Interviewer: What is the target, and where does the binder sit?

Designer: It is glycine--tRNA ligase from Treponema, possibly just one domain. A nanobody binds an acid-rich surface formed by helices and neighbouring loops and strands. Every structure and binding effect here is computed, and none is measured.

Interviewer: The target sequence is: MAPIKLAVLPLIKKDGLPEKAREIMNDFKFDIACQYDEKDSIGKRYRRQDAIGTPFCVTVDHQSLEDNCVTIRYRDTMKQERVPIADLKSIIYEKVSLRKVLEKI

The starting nanobody, numbered sequentially rather than by an antibody scheme, is: QVQLVESGGGLVQPGGSLRLSCVASGFTLSNYDTNWFRQAPGKEREFVAGVSERTGSTYYADSVKGRFTVSRDDAKNTVYLQMNSLKPEDTGVYYCKRLGYSSSFGLWGQGTQVTVSS

Predicted structure:
């Protein structure tokens, strides 16, 4: 059982990225267990989240300030993809919903 | 026609102030995030400041925090950038950008020149 479902990570602790990351986390914090993490390199942060089983990591970078997109990383597949922030809720809730259905079978 | 038009640039002494305007036509500005960027000659375009459509929160590059203020006037369909305590390194062309999503790509203004020099 993963204590945290979504980690939201500013790529670096500068230039409004932490504030944007916190805004994104705040959209989810009453629905799922979330963590904000700005410490260490991005690779160390991924390893830390993988160790506690966090299924989704979202990373905010400077390009996010131009295009409103972020990188989402899936622990299960180790794949990453770039998605619009507006699509995050549907992506995450669909995957959570499907996992619950498969676990009941 | 959908467009953004920046204005208010000019030549100013170090320590001076300017207020830039970004006026939207053909769409409602408050339905989108709107961010300011700048580009100095020979440098990459960089983020300056922005305002979130969802929350009204404002964001700033570290280089301008405490000196610049972004605001929005929905009645005038306009975003402003108040620039105080200007420095020579603030020189560049300033652009506003409407951030896009799915079927609407981002929209750039044409830019307004800001020059900070003795």
């Amino acid at each position: 059982m993963a204590p945290i479902k979504l980690a939201v990570l500013p790529l670096i602790k500068k230039d409004g990225l932490p504030e944007k990351a916190r805004e994104i986390m705040n959209d989810f914090k009453f629905d799922i267990a979330c963590q904000y993490d700005e410490k260490d390199s991005i690779g160390k942060r991924y390893r830390r989240q993988d160790a506690i089983g966090t299924p989704f990591c979202v990373t905010v970078d400077h390009q996010s300030l131009e295009d409103n997109c972020v990188t989402i990383r899936y622990r299960d597949t180790m794949k990453q993809e770039r998605v619009p922030i507006a699509d995050l809720k549907s992506i995450i809730y669909e995957k959570v919903s499907l996992r619950k259905v498969l676990e009941k079978i | 026609q959908v467009q953004l038009v920046e204005s208010g640039g000019g030549l100013v002494q170090p320590g001076g102030s300017l207020r830039l305007s970004c006026v939207a036509s053909g769409f409602t500005l408050s339905n989108y995030d709107t961010n300011w960027f700048r580009q100095a000659p020979g440098k990459e375009r960089e983020f300056v400041a922005g305002v979130s459509e969802r929350t009204g929160s404002t964001y700033y590059a570290d280089s301008v925090k405490g000196r610049f203020t972004v605001s929005r006037d929905d009645a005038k369909n306009t975003v402003y950038l108040q620039m105080n305590s200007l420095k020579p390194e603030d020189t560049g062309v300033y652009y506003c950008k409407r951030l896009g999503y799915s079927s609407s790509f981002g929209l750039w203004g044409q830019g307004t020149q800001v020059t900070v020099s003795s």

How do they meet?

Designer: The binder's CDR2 faces the target helix carrying E19, K20, E23 and D27. CDR1, CDR3 and framework residues gather around the target's L65, E66 and N68. Each variant is built on the best design so far, the incumbent, and compared with it.

Interviewer: How do R54H and G100Y together affect the binder?

Designer: The variant probably underperforms by far, and no reliable pose emerges. In CDR2, R54 forms salt bridges with the target's E23 and D27, which a shorter, mostly neutral histidine would struggle to keep. In CDR3, tyrosine adds bulk where G100 grazes the target's D67 and N68. Either could be responsible.

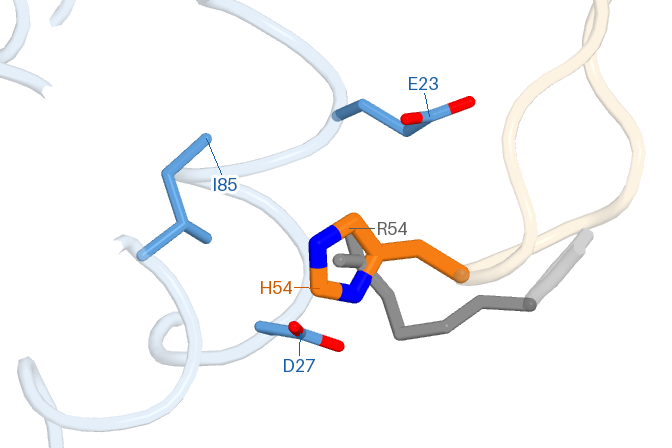
R54H beside target E23, D27 and I85, with the old side chain gray, the new one orange and target residues blue. In every panel, a dashed line is a polar contact in that particular model; a bond that most other predictions lack is treated as absent in the text.

Interviewer: Does Y101F retain, exceed or fall short of the incumbent's binding?

Designer: It is predicted to retain it. This CDR3 tyrosine has no lasting contact, and phenylalanine only brushes the target's P84 and A86, so the hydroxyl seems dispensable. The starting design stays.

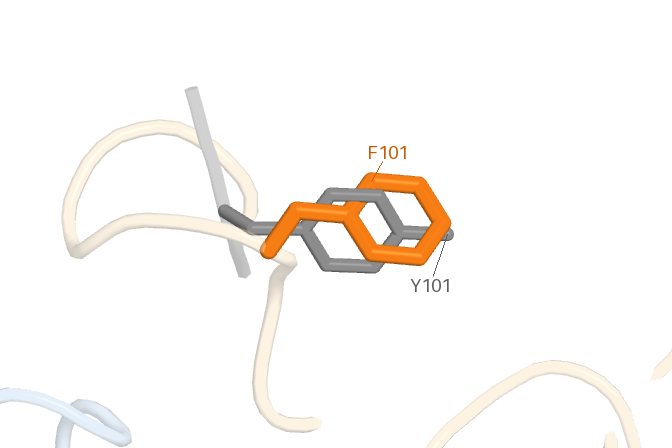
Y101F, with no target residue near enough to draw.

Interviewer: Consider T55S with Y59H. Do they raise, lower or preserve binding?

Designer: They lower predicted binding sharply, leaving no trustworthy pose. Both original CDR2 residues hydrogen-bond to the target's E23, and Y59 also lies against its E19 and K20. Smaller side chains may cover this helix poorly, though I can't separate the swaps.

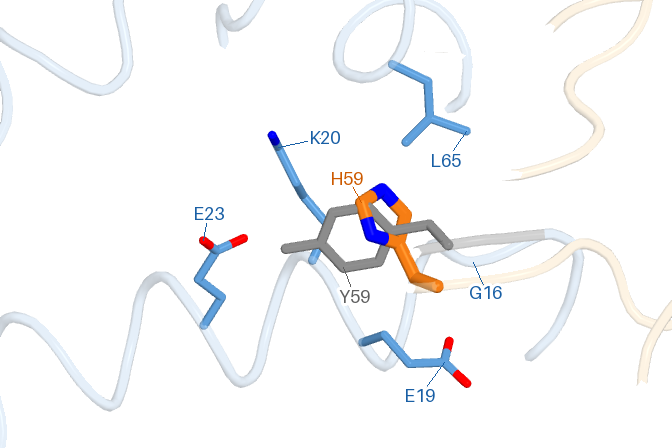
Y59H with target G16, E19, K20, E23 and L65.

Interviewer: Could S103P cost the binder some grip?

Designer: No, the modelled grip stays about as before. Serine makes no consistent contact, while proline rests against the target's D67 and C69. That added CDR3 contact doesn't displace the incumbent.

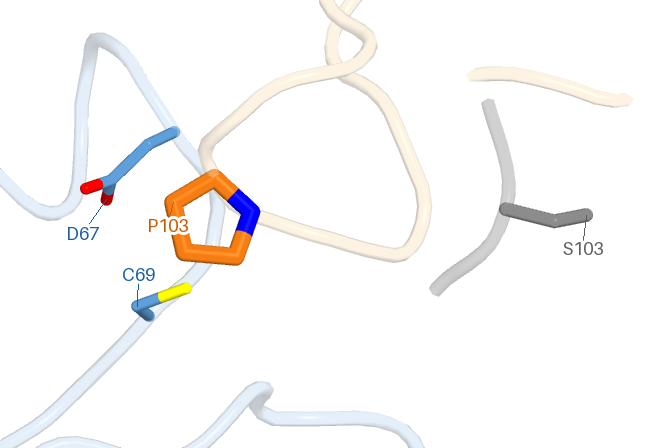
S103P near target D67 and C69, with the old binder laid onto the new pose.

Interviewer: Would a variant with D33I, R54K and G100R bind better or worse?

Designer: Much worse, by prediction, with no dependable pose. D33 in CDR1 pairs with the target's K20 and hydrogen-bonds to its N68, and isoleucine can do neither. Lysine keeps R54's charge but loses its broad hydrogen-bonding tip, and arginine might crowd position 100. Any of these could matter.

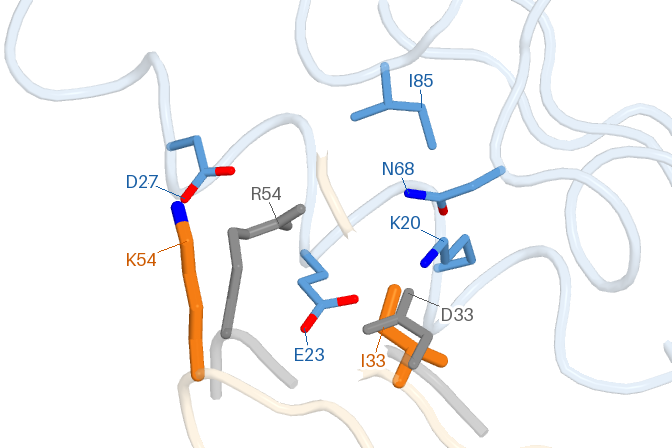
R54K and D33I with target K20, E23, D27, N68 and I85.

Interviewer: How does the combination L99T, G100R and S102H compare?

Designer: It probably underperforms badly, and its placement is uncertain. L99 in CDR3 nestles against the target's E66 and N68, where threonine offers less nonpolar surface. But the other swaps enlarge residues in the same loop, so the blame is unresolved.

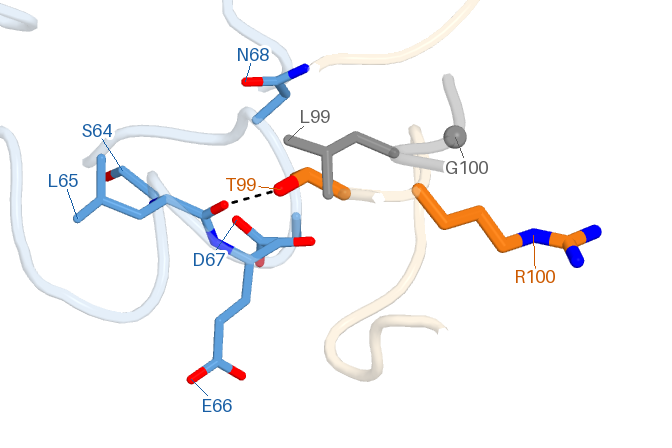
L99T and G100R with target S64, L65, E66, D67 and N68.

Interviewer: Does a variant with S57T, Y101F and S103P exceed the incumbent, match it or fall short?

Designer: It exceeds it in predicted binding and becomes the incumbent, with all three swaps. Positions that had no lasting contact now reach the target: T57 in CDR2 grazes E23, F101 brushes P84 and A86, and P103 sits against C69. The latter two swaps were neutral alone, so the gain may come from T57 or from the combination.

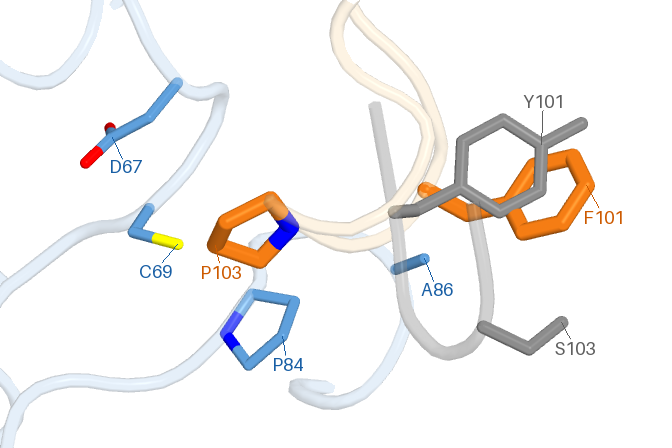
S103P and Y101F with target D67, C69, P84 and A86, the old binder laid onto the new pose.

Interviewer: Consider L99R. What happens to binding?

Designer: Predicted binding drops steeply, and no convincing pose remains. Arginine might seem a good partner for the target's E66, but leucine's contact with E66 and N68 is one of close fit. I infer that this spot needs leucine's shape and nonpolar surface more than an opposite charge.

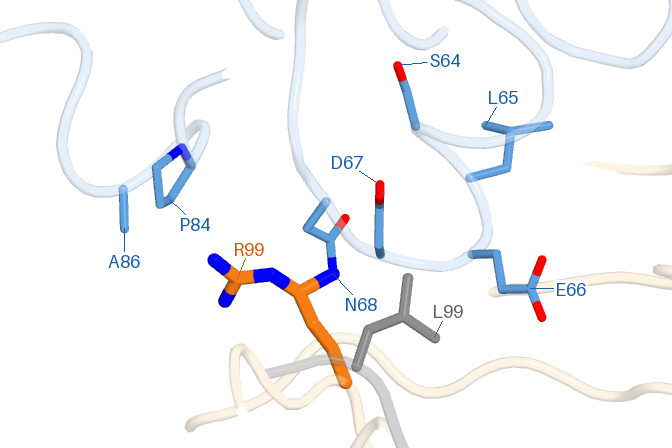
L99R with target S64 through N68, P84 and A86.

Interviewer: Could L99T with G100R cost some grip?

Designer: Yes, the computed grip loosens greatly, with no reliable pose. In this incumbent, G100's backbone hydrogen-bonds to the target's N68. Glycine allows backbone shapes that other residues resist, so arginine might disturb that bond, although losing L99 could suffice.

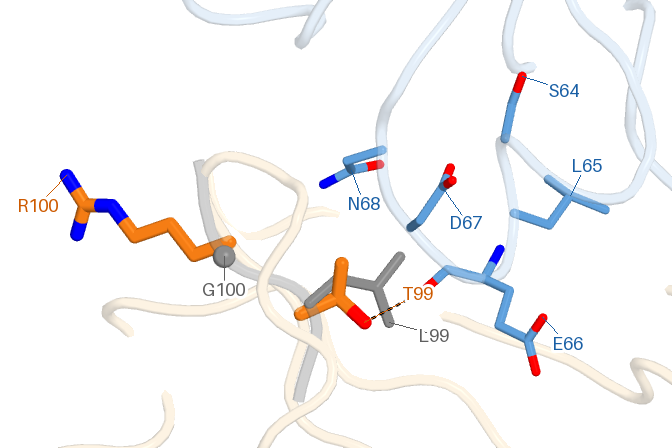
L99T and G100R beside target S64 through N68.

Interviewer: Would Y59R bind better or worse?

Designer: Worse, in the prediction. Arginine keeps tyrosine's contact with the target's E19 and K20 and turns the hydrogen bond to E23 into a salt bridge. The binder's F47 also gains contact with target D15. However, the new positive charge lies near K20, and that repulsion may outweigh the gains.

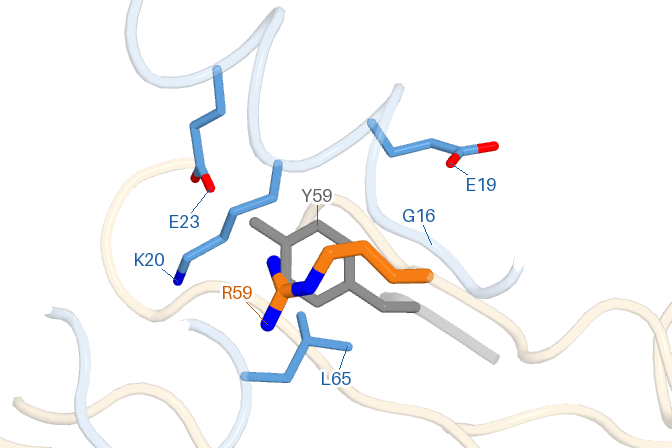
Y59R with target G16, E19, K20, E23 and L65.

Interviewer: How do N35S, L99I and F101Y affect it?

Designer: The variant probably falls far behind, with no credible pose. N35 in CDR1 hydrogen-bonds to the backbone of target L65, which serine may not reach. Isoleucine branches earlier than leucine and may fit differently against the target's E66 and N68. Restoring the peripheral Y101 seems least suspect, given the earlier neutral exchange there.

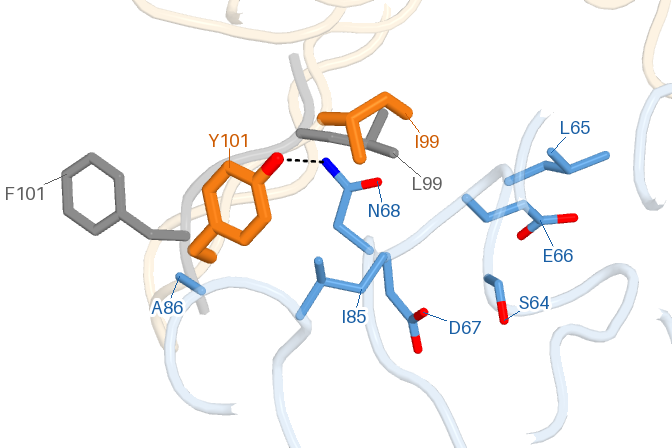
L99I and F101Y with target S64 through N68, I85 and A86.

Interviewer: Do S52T, L99M and S102A together retain, exceed or fall short of the incumbent's binding?

Designer: They are predicted to fall far short, without a dependable pose. S52 in CDR2 hydrogen-bonds to the target's E23, and an extra methyl could disturb that. Methionine is more flexible than L99, while S102 only skims target P84. No single cause is isolated.

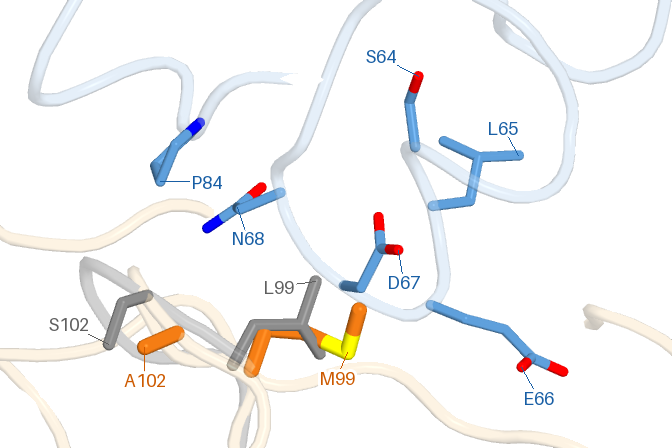
L99M and S102A with target S64 through N68 and P84, the variant laid onto the earlier design's pose.

Interviewer: Consider T57H. Does it raise, lower or preserve binding?

Designer: It lowers predicted binding. Threonine and histidine both just graze the target's E23, so the contacts don't explain the loss.

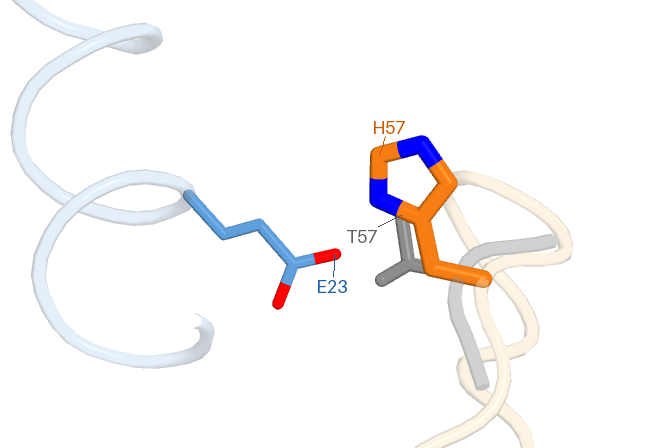
T57H beside target E23.

Interviewer: Could F105S cost some grip?

Designer: No, the modelled grip tightens, and this variant becomes the incumbent. Neither residue keeps any contact with the target. Removing the large ring might let CDR3 settle differently, but the contacts offer no explanation.

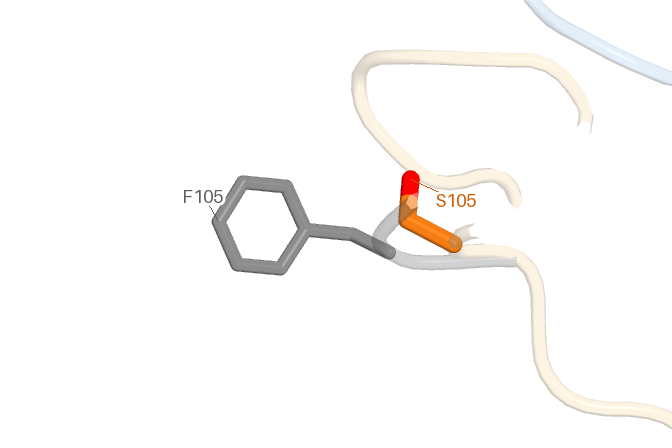
F105S, with no target residue within drawing range.

Interviewer: Would a variant with D33N, T57F and L99A bind better or worse?

Designer: Far worse, as computed, and it can't be placed with confidence. Asparagine removes the charge that pairs with target K20, alanine removes most of the side chain lying against target E66 and N68, and phenylalanine adds bulk near target E23. Each is a plausible cause.

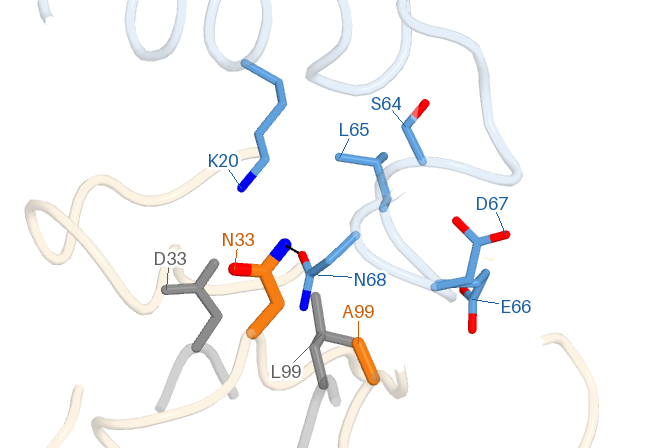
L99A and D33N with target K20 and S64 through N68.

Interviewer: How does Y59I compare with the incumbent?

Designer: It probably underperforms by a wide margin. Isoleucine keeps contact with the target's E19 but loses K20 and the hydrogen bond to E23. The binder's T55 also stops pressing against E23, and its Y60 loses a backbone hydrogen bond with target G16. Position 59 appears to need reach and a polar tip.

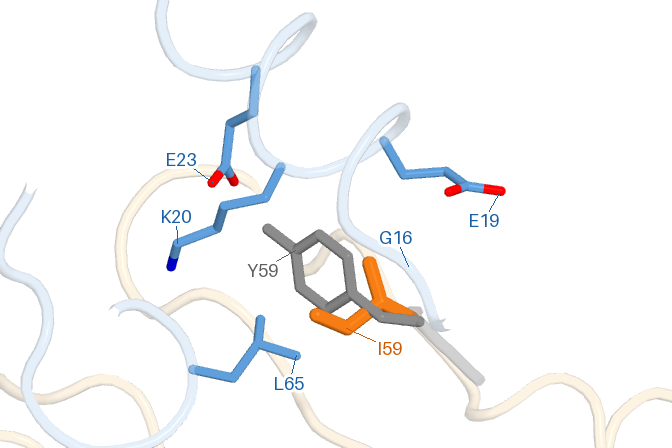
Y59I with target G16, E19, K20, E23 and L65.

Interviewer: Does E53Y retain, exceed or fall short of the incumbent's binding?

Designer: It is expected to retain it. Neither side chain engages the target, which probably explains why this CDR2 position tolerates such different chemistry. The incumbent keeps E53.

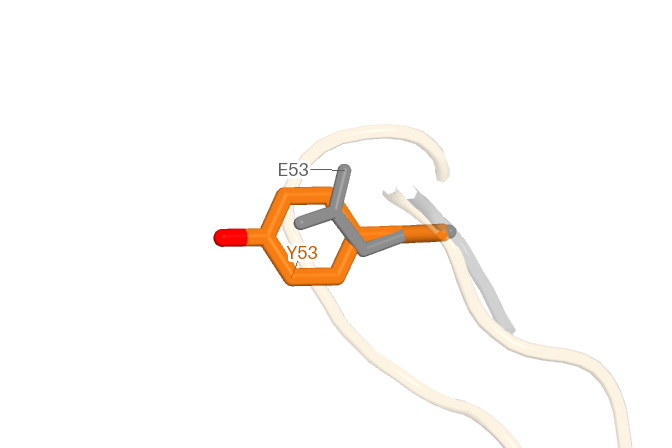
E53Y, with no target residue close enough to show.

Interviewer: Consider Y59K with F101P. What happens to binding?

Designer: Predicted binding rises, and both swaps are kept. Lysine lies along the target's G16, E19 and K20 and forms a salt bridge with E23. Arginine made that bridge too and fared worse, but lysine shows no close charge conflict with K20, perhaps because its tip is smaller. P101 still brushes target P84 and A86, though no longer C69. The binder's G100 regains its backbone bond to target N68, which comes and goes between models, while D33 loses its bond to N68 and T55 its close contact with E23. Neither swap can take the credit alone.

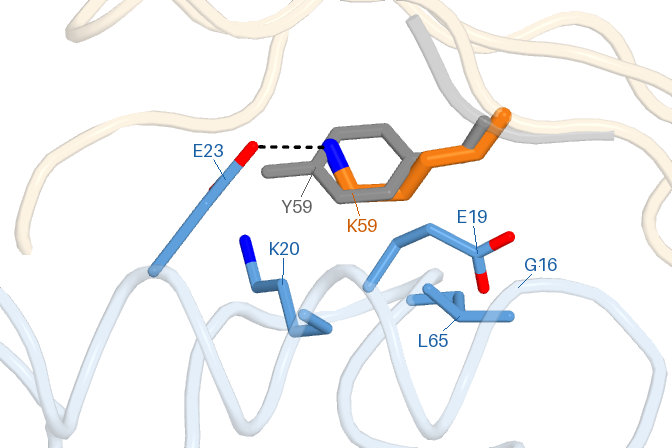
Y59K with target G16, E19, K20, E23 and L65.

Interviewer: Which design is best overall?

Designer: That one, carrying S57T, Y59K, Y101P, S103P and F105S relative to the start. It is predicted to bind far better than the starting nanobody, with moderate confidence in the interface.

Its sequence is: QVQLVESGGGLVQPGGSLRLSCVASGFTLSNYDTNWFRQAPGKEREFVAGVSERTGTTKYADSVKGRFTVSRDDAKNTVYLQMNSLKPEDTGVYYCKRLGPSPSSGLWGQGTQVTVSS

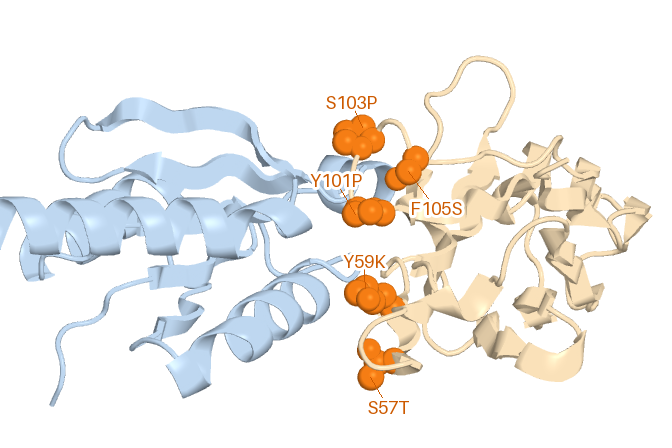
The whole final complex, with the target pale blue, the binder pale orange and side chains that differ from the start as orange spheres.

Interviewer: What does this target want from a binder?

Designer: The predictions favor polar and charged partners for the target's E23 helix. The binder's S52 hydrogen-bonds to E23, R54 pairs with E23 and D27, and D33 pairs with K20, although these positions changed only alongside others. Position 59 seems to need a long side chain that spans E19 and K20 and bonds to E23, as tyrosine or lysine does.

Around the target's L65 to N68, they favor leucine at binder position 99, since every variant replacing it fared far worse, though only arginine was tried alone. N35 and K97 bond to the target's backbone there, as does the binder's G100 backbone to N68. The framework contributes too: F37, R45 and W108 meet target E66, F47 meets L65, and D62 bonds to D15.

At the margins, the best design has threonine at 57, prolines at 101 and 103, and serine at 105. The predictions argue against histidine at 57, isoleucine or arginine at 59 and, less directly, bulk at 100. Above all, avoid adding positive charge simply because the surface is acidic, as fit and neighbouring charges appear to matter as much.